# Binding the sheet and loops of a DUF6916 domain

How do you grip a protein surface where greasy side chains lie among charged and polar ones? A binder has to cover the first kind without stranding the second away from water. That is the problem posed by the strands and loops of our target, a DUF6916 domain-containing protein from Azospirillaceae.

The target: MLTYEAAKAVEGSAFTIQAGAGPTLPLTLVEVQLGRCRTPPPGLPQPFSLYLKGTPRVMCPQGTYVLENGTLGRLEVFVVPVGDDPETGEFLYQVIFN

The starting design, an 84-residue minibinder: SSKFKPLESVNEFYKDESTGELVDKIVKRVIKGKKGVTKKQLLKEMKKKGVDLSFSELLQLAASKINIKYGENYSVNEVLEELQ

Here is the predicted structure of the unmutated complex.
Amino acid sequence: MLTYEAAKAVEGSAFTIQAGAGPTLPLTLVEVQLGRCRTPPPGLPQPFSLYLKGTPRVMCPQGTYVLENGTLGRLEVFVVPVGDDPETGEFLYQVIFN
Amino acid sequence: SSKFKPLESVNEFYKDESTGELVDKIVKRVIKGKKGVTKKQLLKEMKKKGVDLSFSELLQLAASKINIKYGENYSVNEVLEELQ
């Protein structure tokens, strides 16, 4: 299980995203944000979100993908496009944990 | 790091308008309380409509929409609690 601390340690780093046998595309982890509950009850995991920016003009639709990162390894997670950068055409994605 | 403009809607990417309708009902429940769908009603509608997402994936999508639209940071479990 990925933790907030492990994710925060790699903020700014490169990821790749792949759906099934599709192409591997680069992402950058631009922010790791704590969830609403900053001090969860004992035994419950800390909620947090990843924000990742993607390839210009190429949008990954919502869905489950494999993300890979040199430090964190392989993660299979549900990814949601939530924004875009009008200057670059890059899309922003959110992944929610816990 | 918020140079990104929020997407106005994710309906273009749902591939299924039924998914978008359910997400909007979840958002309404979380934001407006009693005006939205309960968990039991949601599960029935997912089955009836043949939604192509798991329950957890649907809640993640709804949380993402809430977080971007309202500047919040709901987790899946917090959305789930609002549906109970």

Nobody has measured binding here; every structure and outcome is a computed prediction. Substitutions are always in the binder, and each trial is made on the running best, which begins as the starting design.

## Helix 4 and the loops at either side

We begin with I68V, where the binder's helix 4 rests on target V82. It is worth a look, because it doesn't move predicted binding. Valine still reaches V82, so isoleucine's extra carbon seems to add little. We keep the starting design.

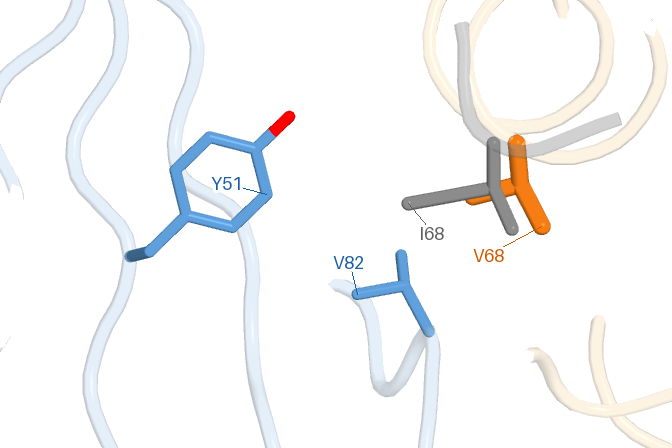
I68V near target Y51 and V82, with the old side chain gray, the new one orange and target residues blue. Here and below, any dashes link polar atoms that lie close in one sampled model; the description keeps to bonds found in a majority of the models.

Next come K5N and S64Q. Binder K5 makes a backbone hydrogen bond with target D84, while binder S64 touches target V80 and hydrogen-bonds to Q94. With this pair, predicted binding comes out far weaker than for the running best, and the model cannot place the binder reliably. Glutamine may be too long for this spot, though K5N could also be responsible.

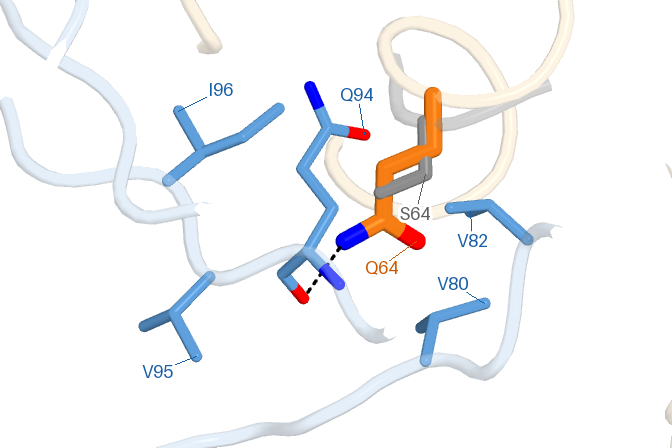
S64Q with target V80, V82, Q94, V95 and I96.

S1M changes the binder's first residue, which only grazes target E31. With it in place, the binder is predicted to match the running best. Methionine reaches target Y51 and L92, but a chain end is probably too mobile to profit, and we leave it behind.

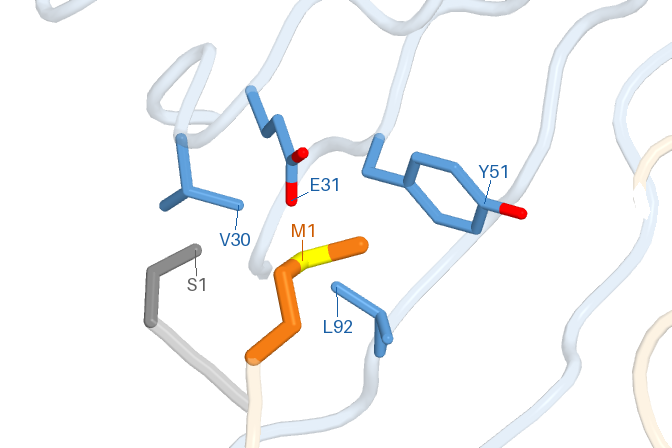
S1M with target V30, E31, Y51 and L92.

Now take N73D with N77Q. Binder N73 lies against target Q33 and G35 and hydrogen-bonds to the backbone of L34 and R36; N77 just brushes target N98. The pair leaves predicted binding unmoved and is not kept. D73 gives up Q33 and L34 but retains the backbone pairing with R36, which may be what matters, while Q77 meets target L44.

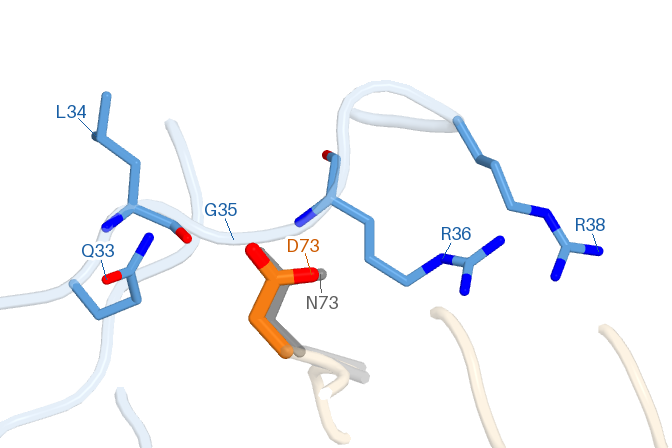
N73D with target Q33, L34, G35, R36 and R38.

Then we have K3E and P6A. Binder K3 forms a salt bridge with target D85 but also sits near the positive K53; P6 skims target V82 and G83. Predicted binding comes out about equal to the running best, which stays. Both new residues make only faint contact. Perhaps the lost attraction and the relieved repulsion cancel.

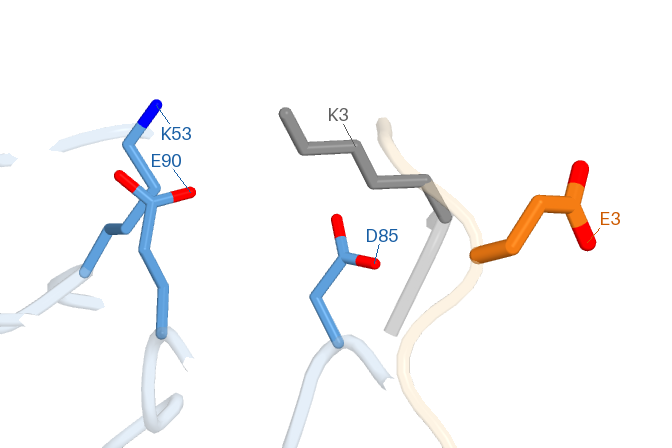
K3E with target K53, D85 and E90.

S64A and K65R take us back to helix 4, where S64 meets target V80 and Q94, and K65 has no lasting partner. With these in place, the binder is predicted to outbind the running best, so both go forward. A64 nestles against V80 and Q94, its backbone hydrogen-bonds to Q94, and binder N67 now bonds to Q94 too. R65 stays uninvolved. Alanine plausibly suits both the helix and the valine beneath it, but this pair cannot settle the credit.

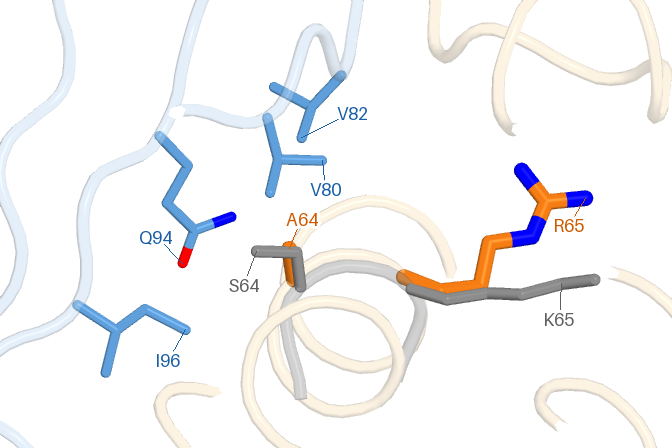
S64A and K65R, with target V80, V82, Q94 and I96.

## Around target P81, F78 and R36

Consider F13G with E57D. Binder F13, in helix 1, rests on target P81; E57 touches target F78 and hydrogen-bonds to target T64. The pair is worth a look, because it impairs predicted binding. Glycine makes only glancing contacts, and the shorter D57 loses T64. Either loss could explain the result, and glycine also tends to loosen helices.

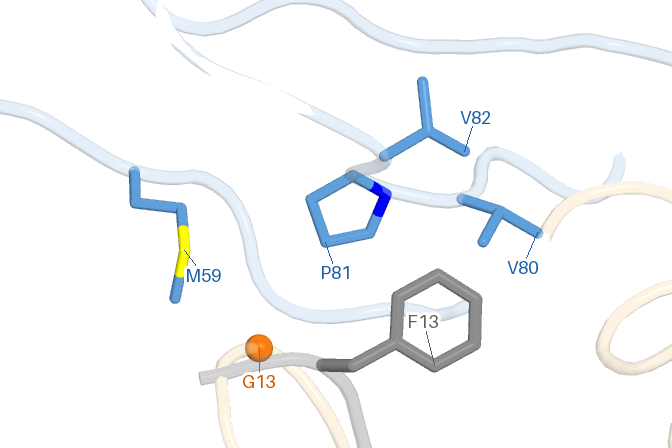
F13G with target M59, V80, P81 and V82.

Y74F removes the hydroxyl from a binder ring lying against target R36. With it, predicted binding comes out level with the running best. Phenylalanine keeps the contact, suggesting that the hydroxyl is dispensable. Tyrosine stays.

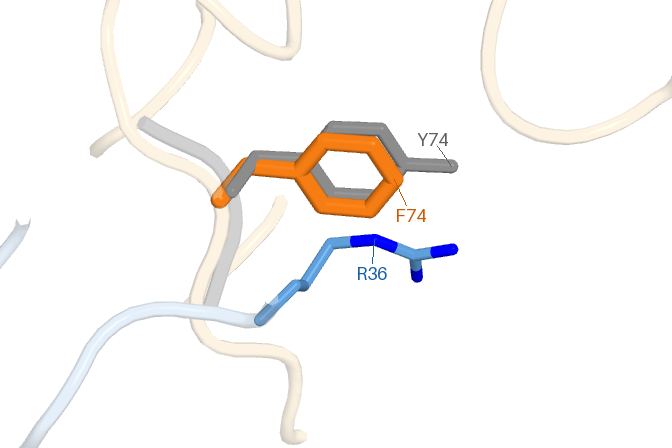
Y74F beside target R36.

A64P replaces the alanine over target V80 and Q94. The binder appears, in the model, to match the running best. Proline adds contact with target I96 but loses the backbone bond to Q94. Compact and nonpolar may be the main requirement here, and we continue with alanine.

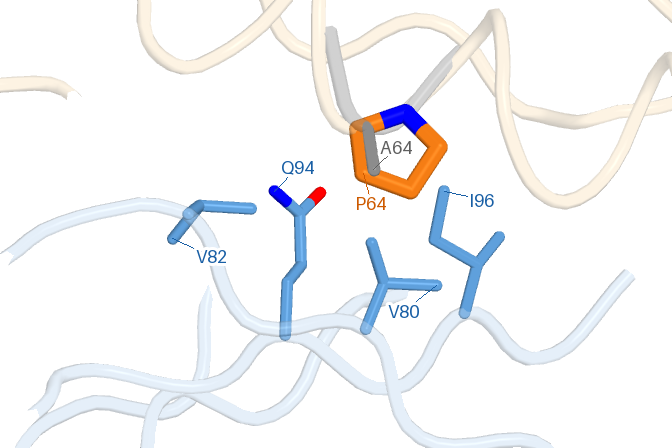
A64P with target V80, V82, Q94 and I96.

Now pair P6R, at the fringe of target V82 and G83, with F13G, which again removes the ring from target P81. This greatly impairs predicted binding, and no dependable complex emerges. Both pairs containing G13 have fallen back, which casts suspicion on glycine, although arginine may add harm of its own.

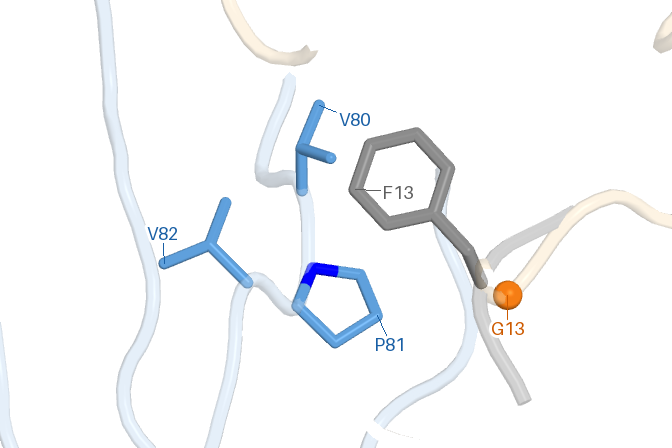
F13G, from the pair with P6R, with target V80, P81 and V82.

F13M changes that same ring on target P81, this time alone. Predicted binding comes out stronger than for the running best, and we carry it forward. M13 only lightly touches target Q62, V80, P81 and V82. Binder L61 regains target F78, but that contact comes and goes regardless of outcome, so the contacts offer little explanation. A flexible hydrophobic chain may simply fit more easily.

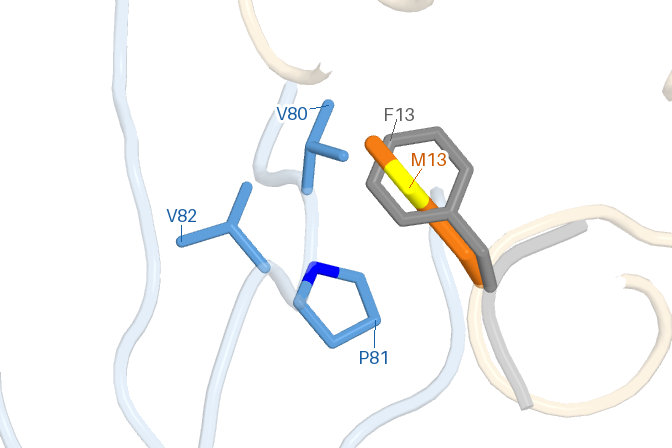
F13M with target V80, P81 and V82.

Next are M13S, at those light contacts, and E57L, against target F78. With both in place, the binder is predicted to underperform the running best by a wide margin, with no trustworthy placement. Serine, like glycine, may leave too little bulk at position 13, but the binder has also lost a charge at 57.

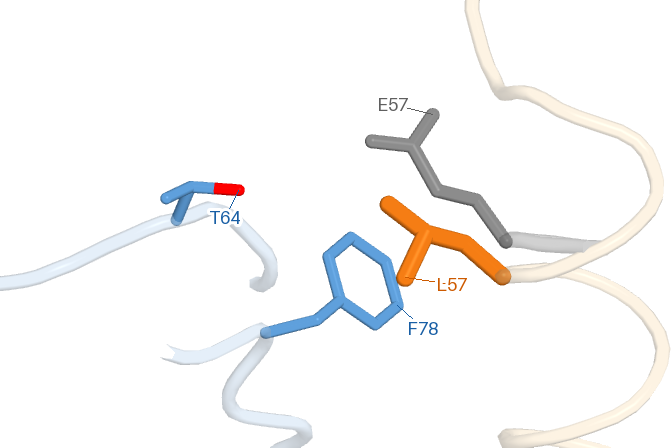
E57L with target T64 and F78, the variant laid onto the earlier design's pose.

Q60W and A64S change binder residues lying on target F78 and on V80 and Q94, respectively. Together they sharply impair predicted binding. Tryptophan finds no partner beyond F78. Serine restores its own hydrogen bond to Q94, while the bond from binder N67 disappears. That fits a preference for alanine, though the bulky tryptophan may share the blame.

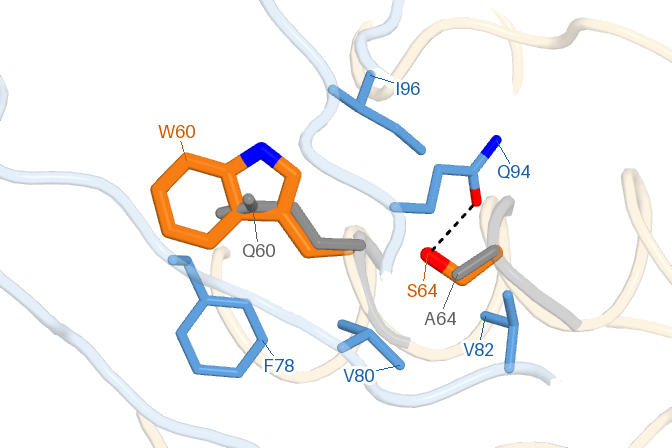
A64S and Q60W, with target F78, V80, V82, Q94 and I96.

## The target's hairpin, from V82 to L92

Take F4L with E12P. Binder F4 lies among target K53, D84, D85, E90 and L92, while E12 brushes target M59 and P81. Predicted binding comes out much weaker than for the running best. Of F4's partners, leucine keeps only L92. A broad ring probably covers the carbon stems of those charged residues better, but proline may also distort helix 1.

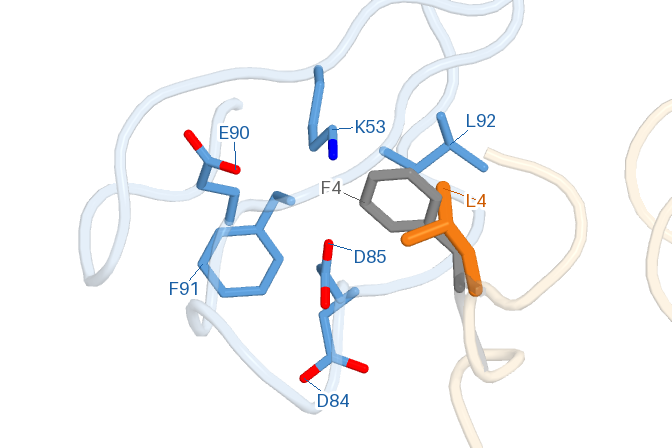
F4L with target K53, D84, D85, E90, F91 and L92.

Now come L7V and N73H. Binder L7 spans target P81 through D84 and F91, pairing its backbone with V82; N73 holds the stretch from target Q33 to R36. The binder is predicted to fall well short of the running best. Valine retains only G83 and D84, losing the backbone pairing, and histidine loses the bond to L34. Since D73 also lost that bond without apparent cost, valine is the likelier cause.

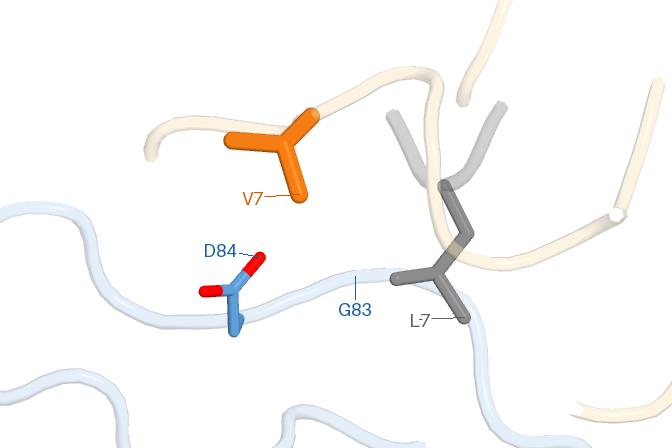
L7V with target G83 and D84, the old binder laid onto the new pose.

G33K changes a binder loop residue with no regular target partner, and I68F changes the one on target V82. The pair is worth a look, because it greatly improves predicted binding, and both are kept. F68 extends across V82 to G83 and L92, and binder N73 gains a hydrogen bond to target Q33. Binder K33 stays off the interface. The ring probably covers surface that isoleucine and valine cannot reach, although an indirect effect of lysine remains possible.

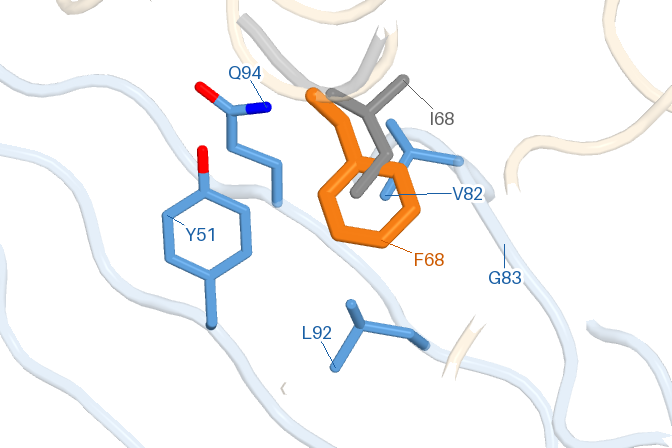
I68F with target Y51, V82, G83, L92 and Q94.

L7K puts a charge in place of the leucine spanning target P81 through D84 and F91. Predicted binding comes out far weaker than for the running best. Lysine forms a salt bridge with D84 but loses the packing and the backbone bond to V82. An exposed ion pair seems poor compensation.

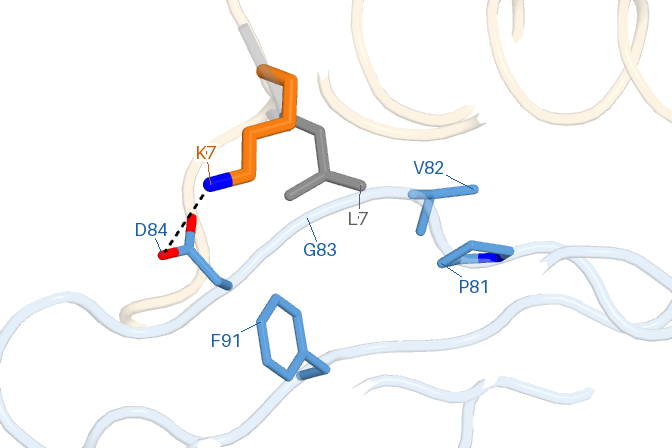
L7K with target P81, V82, G83, D84 and F91.

## The whole interface

The best design carries F13M, G33K, S64A, K65R and I68F. It is predicted to bind far better than the start, with a confidently modelled interface.

Its sequence: SSKFKPLESVNEMYKDESTGELVDKIVKRVIKKKKGVTKKQLLKEMKKKGVDLSFSELLQLAAARINFKYGENYSVNEVLEELQ

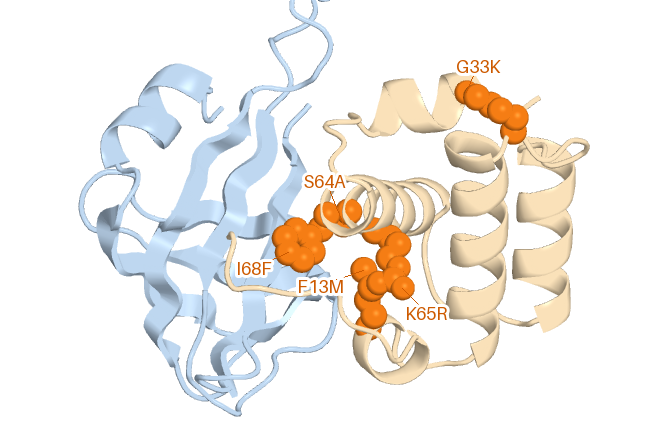
The final complex, with the target pale blue, the binder pale orange and side chains that differ from the start as orange spheres.

So what does this target want? The predictions favor nonpolar cover along its strand from V80 to G83. On the binder, that means leucine at 7, methionine at 13, a compact nonpolar residue at 64, and phenylalanine at 68 reaching toward target L92. The evidence is cleanest at 7 and 13, which were changed singly; the gains at 64 and 68 came in pairs.

Around that center, the predictions favor an aromatic ring at binder position 4, and the model retains backbone bonds from binder 5, 7 and 73 to target D84, V82 and R36. Binder 57, 60 and 61 cover target F78, and either ring tried at 74 suits target R36.

They argue against lysine at 7 and, less directly, against shrinking 4, 7 or 13 or putting a polar side chain at 64. Extra contacts at the binder's N-terminus bring no predicted gain, and a new salt bridge does not make up for lost central packing.